# Fitting a nanobody to phosphopantetheine adenylyltransferase

The nanobody in this study covered a largely helical patch of phosphopantetheine adenylyltransferase from a Terrabacteria group organism. That surface mixes methionine, leucine and isoleucine with polar residues, and it borders strands and loops within reach of the binder's CDR3.

Target sequence: MRRAVSSGSFDPVTNGHVDLFERAANQFDELIIVVSVNNKKSPLFSLEERVALLKQATAHIPNIVVEPFTGLLVEYAKTNGASAIIRGLRSSTDYDYEENIAAMNKTIVPEVDTLFFMTKPEYSYVSSSIVKEAASYGSDVSSLVPEPVAQALKKAYTVNG

Starting nanobody: QVQLQESGGGLVQAGGSLRLSCAASGRTDSLEVMGWFRQAPGKEREFVTAISLSDGRTNYADSVKGRFTISRDNAKNTAYLQMNSLKPEDTAVYYCAGAGIDYTSATGEKIYWGQGTQVTVSS

All structures and effects on binding described here were computed, and none was tested experimentally. Each variant was compared with the parent sequence, meaning the best design up to that point, and replaced it only by ranking higher.

## 1. A to R at position 106

In CDR3, A106 made a backbone-to-backbone hydrogen bond with target S9. The arginine variant ranked lower. It could not be placed reliably on the target, so its contacts were unknown, but a long, charged side chain may have been hard to fit where the backbones met.

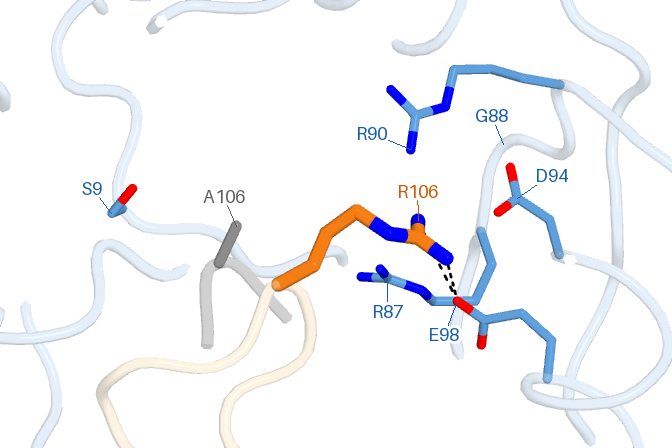
A to R at position 106, with the old side chain gray, the new one orange, and target residues including S9, R87 and R90 blue. Dashes in these pictures mark polar contacts in a single prediction; the description keeps to bonds found in a majority of the models.

## 2. G to A at position 35, A to L at 50, K to P at 110

Binder A50 in CDR2 rested against target T107, while G35 in CDR1 and K110 in CDR3 grazed target M104 and Y97, respectively. Together, the substitutions were predicted to bind worse, and no dependable complex emerged. Crowding against the helix or a backbone restricted by proline could have been responsible.

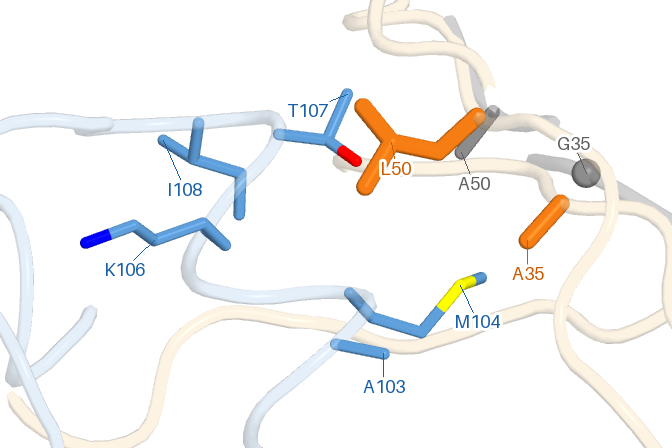
A to L at position 50 and G to A at 35, overlaid on the parent pose near target M104 and T107.

## 3. R to P at position 57

R57 in CDR2 hydrogen-bonded to the backbone of target I108 and lay against target P110, though close to the like charge of target K78. Proline lowered the ranking and left the binding geometry uncertain. It cannot donate a hydrogen bond and may have distorted the loop, outweighing any relief from repulsion.

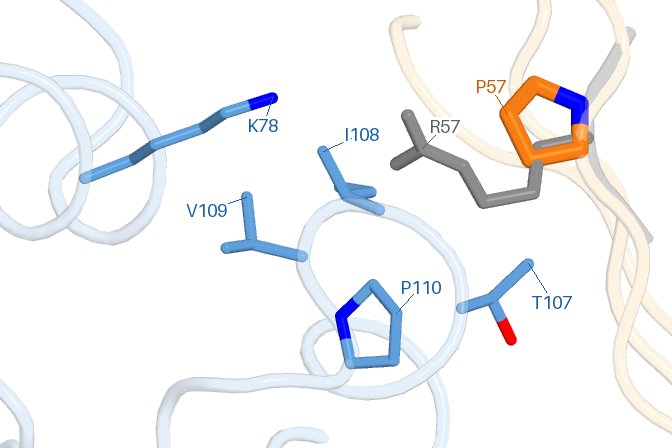
R to P at position 57, overlaid on the parent pose near target K78, I108 and P110.

## 4. Y to P at position 103

Y103 in CDR3 only brushed target N38, N39 and K40. With proline there, the variant ranked higher and became the parent sequence. P103 packed against target N38, suggesting that its compact ring fitted this loop better or helped hold CDR3 in a useful shape.

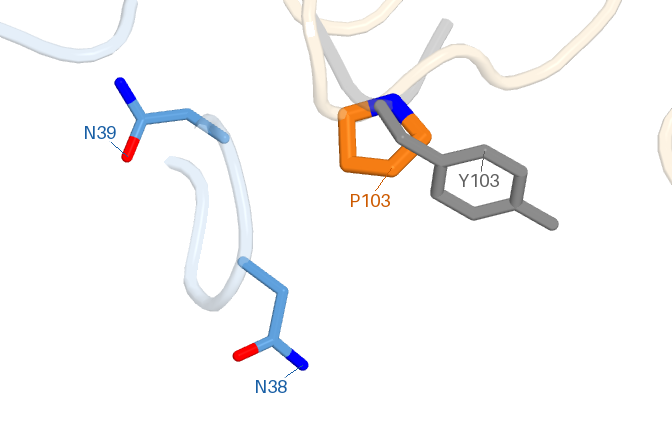
Y to P at position 103, with target N38 and N39.

## 5. I to L at position 101

The binder's I101, in CDR3, sat against target G71 and L72. Leucine left the ranking essentially unchanged and was not kept. It retained the packing on G71 but not on L72, and the hydrogen bond between binder A106 and target S9 disappeared. The contacts did not explain why these losses cost so little.

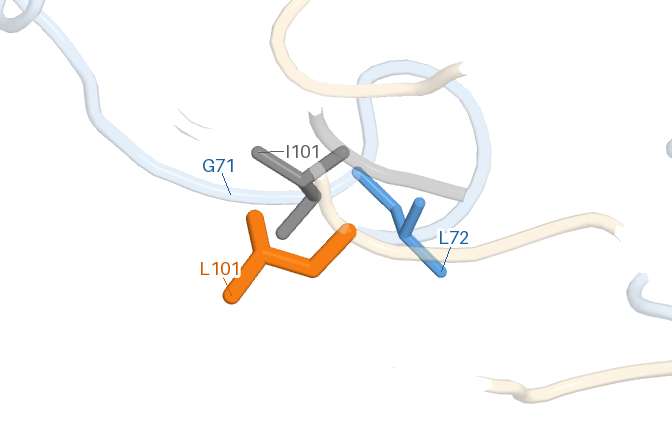
I to L at position 101, with target G71 and L72.

## 6. I to L at position 51, G to N at 100, G to A at 108

Binder I51 in CDR2 lightly touched target T107, as G100 and G108 in CDR3 did target L72 and S36. This combination ranked far lower and gave no trustworthy pose. CDR3 may have needed the backbone freedom of glycine, although no single substitution could be blamed.

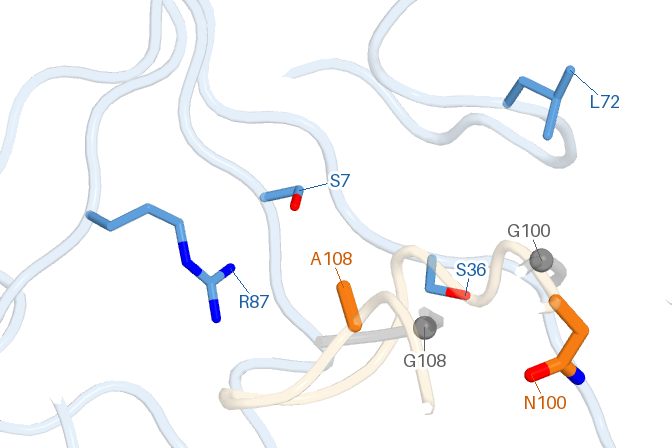
G to A at position 108 and G to N at 100, with target S7, S36, L72 and R87.

## 7. S to R at position 105

S105 in CDR3 had no consistent contact with the target. The arginine variant was predicted to bind much worse, and its placement was unresolved. No lost serine contact accounted for this; perhaps the added bulk or charge disturbed the loop.

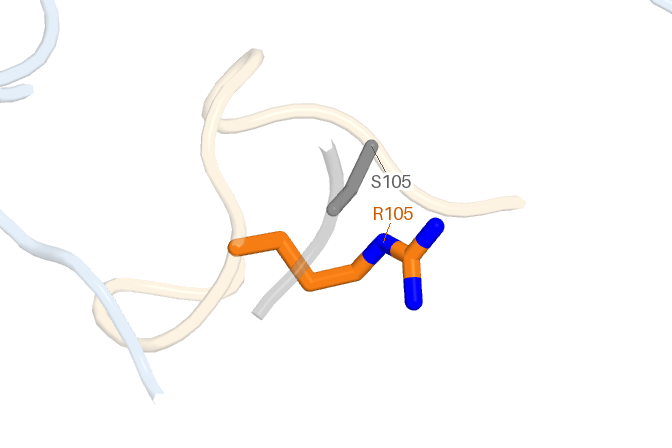
S to R at position 105, with no target residue near enough to draw.

## 8. A to L at position 97

At the base of CDR3, A97 just reached target M104. Leucine sent the ranking far lower, with no reliable model of the complex. Although leucine suits methionine chemically, there was possibly too little room for it here.

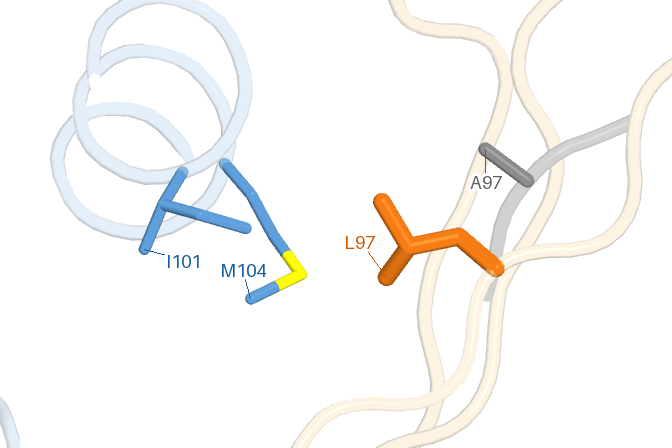
A to L at position 97, with target I101 and M104.

## 9. G to D at position 98

The neighboring binder residue, G98, also skimmed target M104. Predicted binding was much worse with aspartate, and the pose was uncertain. A charge near a hydrophobic patch, or the loss of glycine's small size and flexibility, could explain the drop.

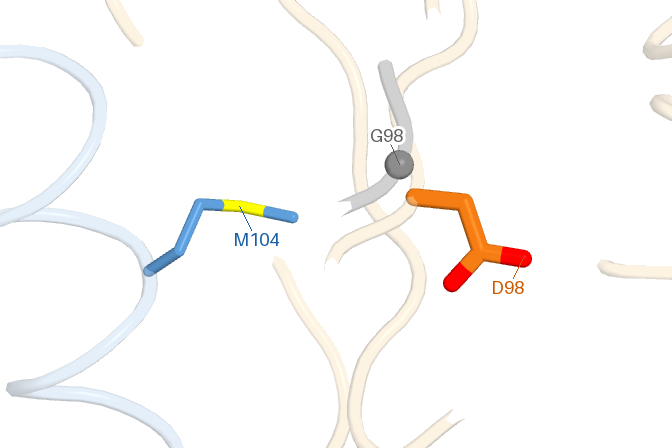
G to D at position 98, with target M104.

## 10. T to Y at position 104

T104 in CDR3 made glancing contact with target K40. The tyrosine variant ranked lower. Its ring lay against target N39 and binder E109 gained packing on target I101, while binder A106 lost its hydrogen bond to target S9. That bond had also vanished in variant 5 without a penalty, so the contacts offered no clear explanation.

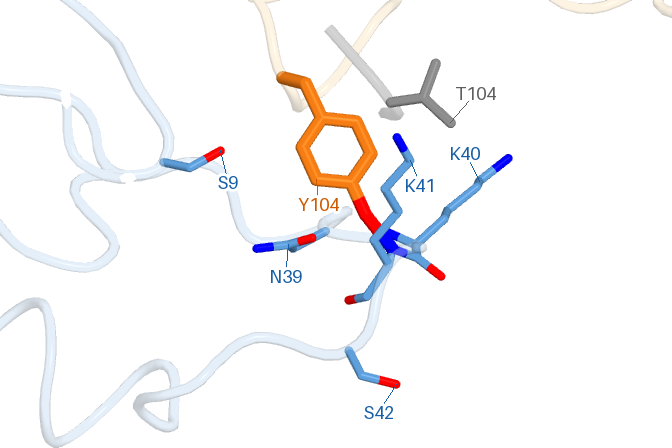
T to Y at position 104, with the parent binder overlaid on the new pose near target S9, N39 and K40.

## 11. A to Y at position 99

A99 in CDR3 packed against target M104. Tyrosine ranked far higher and was carried into the parent sequence.

Y99 reached target L72, I101, M104, N105 and I108, and hydrogen-bonded to N105. The ring probably filled a mostly hydrophobic space that alanine had left open. This apparently outweighed binder E32 approaching the like charge of target E75, and binder I111 losing its packing on target Y97.

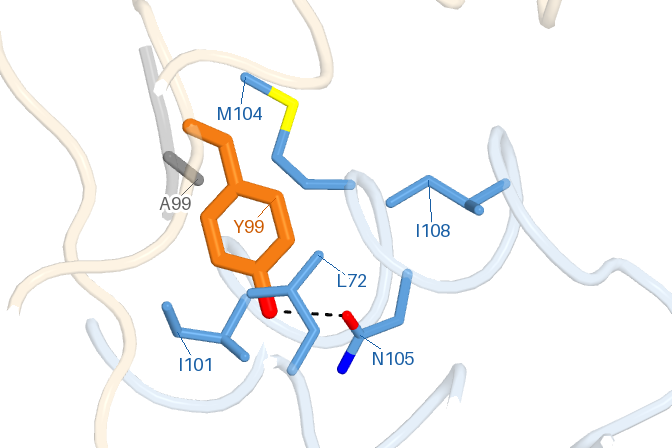
A to Y at position 99, with target L72, I101, M104, N105 and I108.

## 12. G to Y at position 35

G35 in CDR1 had only marginal contact with target M104. With tyrosine, the design was predicted to bind much worse and had no convincing pose. The ring likely found no room against the helix, a reading consistent with variant 2, where alanine appeared here among other substitutions.

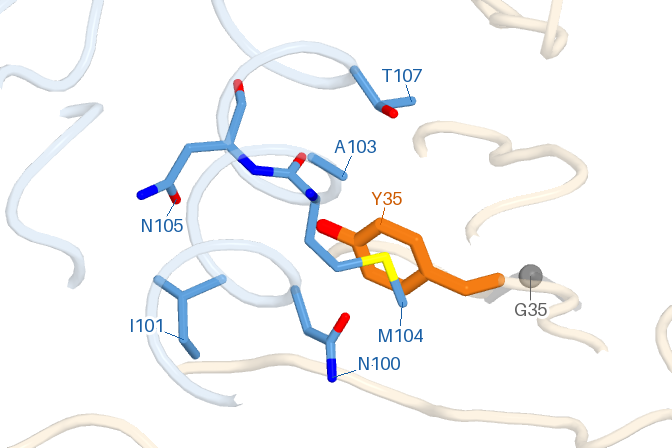
G to Y at position 35, overlaid on the parent pose near target N100, A103 and M104.

## 13. Y to R at position 99

Binder Y99 nestled among target L72, I101, M104 and I108 and hydrogen-bonded to target N105. Arginine ranked far lower, and its contacts could not be established. Size alone therefore seemed insufficient: this nonpolar patch accepted alanine and favored tyrosine, but probably penalized a buried charge.

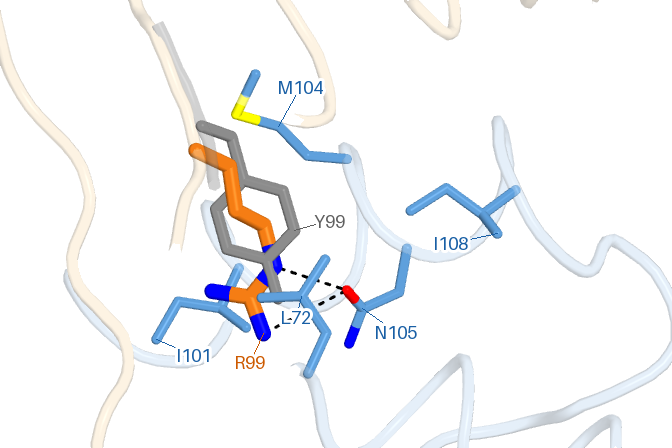
Y to R at position 99, with target L72, I101, M104, N105 and I108.

## 14. I to V at position 51

I51 in CDR2 grazed target T107. Valine ranked about the same, so the parent sequence kept isoleucine. The faint contact persisted, suggesting that the extra carbon contributed little to the interface.

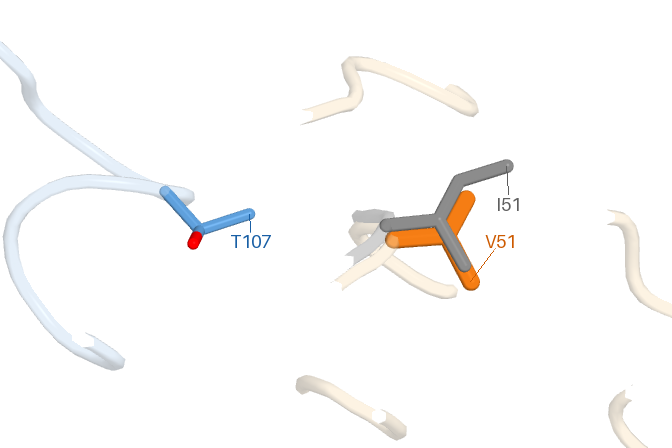
I to V at position 51, with target T107.

## 15. T to V at position 107, G to N at 108, I to F at 111

In CDR3, T107 brushed target S7, G8, G71 and R87, G108 skimmed target S36 and G71, and I111 rested on target N100 and I101. The combined variant ranked lower.

Binder V107 only grazed target S36 and N38. Binder N108 hydrogen-bonded to target S36 and packed against target G71, while F111 added contact with target M104. Binder E32 no longer sat near target E75, but binder A106 lost a backbone hydrogen bond to target S36. The new contacts may have come at the price of a less favorable loop shape, though the individual effects were not separable.

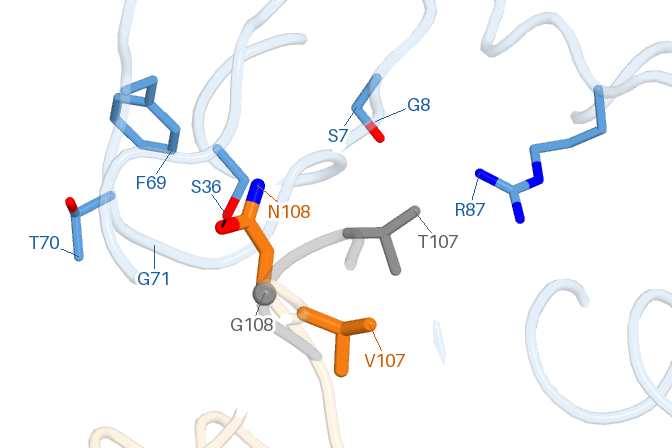
G to N at position 108 and T to V at 107, with target residues including G8, S36 and G71.

## 16. S to V at position 52, T to L at 107, I to L at 111

S52 in CDR2 lightly touched target T107. The binder's own T107 again brushed target S7, G8, G71 and R87, and its I111 lay on target N100 and I101. This variant was predicted to bind better, and all three substitutions were kept.

V52 now packed against target T107. L107 rested on target G8 and made a backbone hydrogen bond to target S36, and L111 added target M104 to its contacts. Binder E32 gained packing on target I108, while binder E109 gained packing on target L72 and a hydrogen bond to the backbone of target L73.

In exchange, binder R57 lost its packing on target P110, and Y99 lost both its packing on target L72 and its hydrogen bond to target N105. Broader nonpolar contact plausibly drove the gain, but no substitution was tested alone.

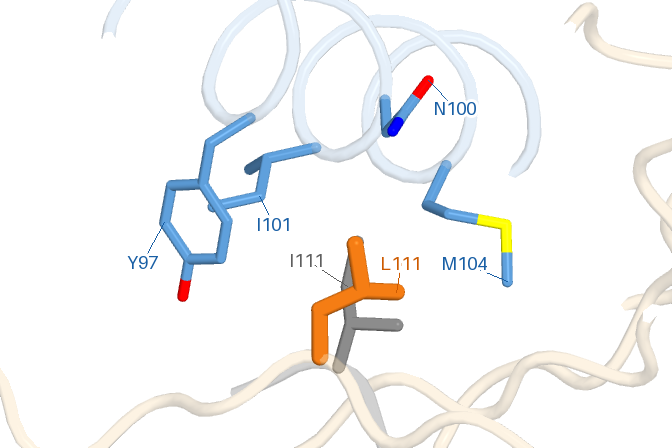
I to L at position 111, with target Y97, N100, I101 and M104.

## What the predictions favor

Variant 16 was the best design overall and ranked far higher than the start, with a confidently modeled interface. It carried V52, Y99, P103, L107 and L111.

Final nanobody: QVQLQESGGGLVQAGGSLRLSCAASGRTDSLEVMGWFRQAPGKEREFVTAIVLSDGRTNYADSVKGRFTISRDNAKNTAYLQMNSLKPEDTAVYYCAGYGIDPTSALGEKLYWGQGTQVTVSS

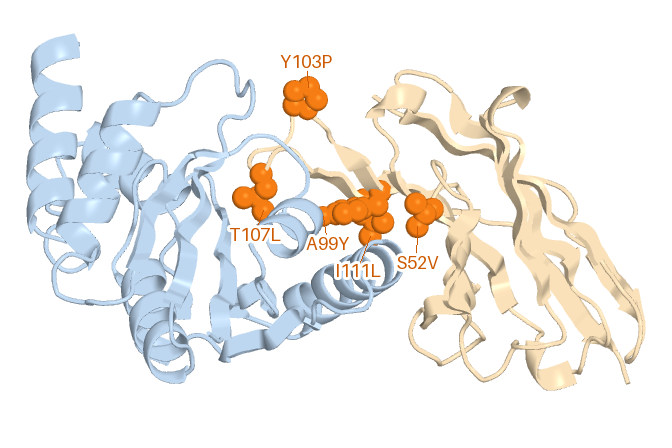
The final complex, with the target pale blue, the binder pale orange and the substituted side chains as orange spheres.

The predictions favored hydrophobic coverage of the target helix from N100 to I108, especially around M104. Binder V33, F37, F47, A50 and W113 supplied this from the start, and tyrosine at 99 was the strongest single addition. Its ring probably mattered more than its hydrogen bond, which the final design lacked. Proline was preferred at binder position 103, and valine at 52 with leucines at 107 and 111 was favored as a set. Binder R57, N59 and E109 added hydrogen bonds, as did the CDR3 backbone.

Bulk did not help everywhere near target M104. The models favored keeping binder positions 35, 97 and 98 small, and they argued against arginine at 99, 105 or 106, tyrosine at 104 and proline at 57. Keeping the binder's glycines at 100 and 108 also looked prudent, although that evidence came only from combined substitutions.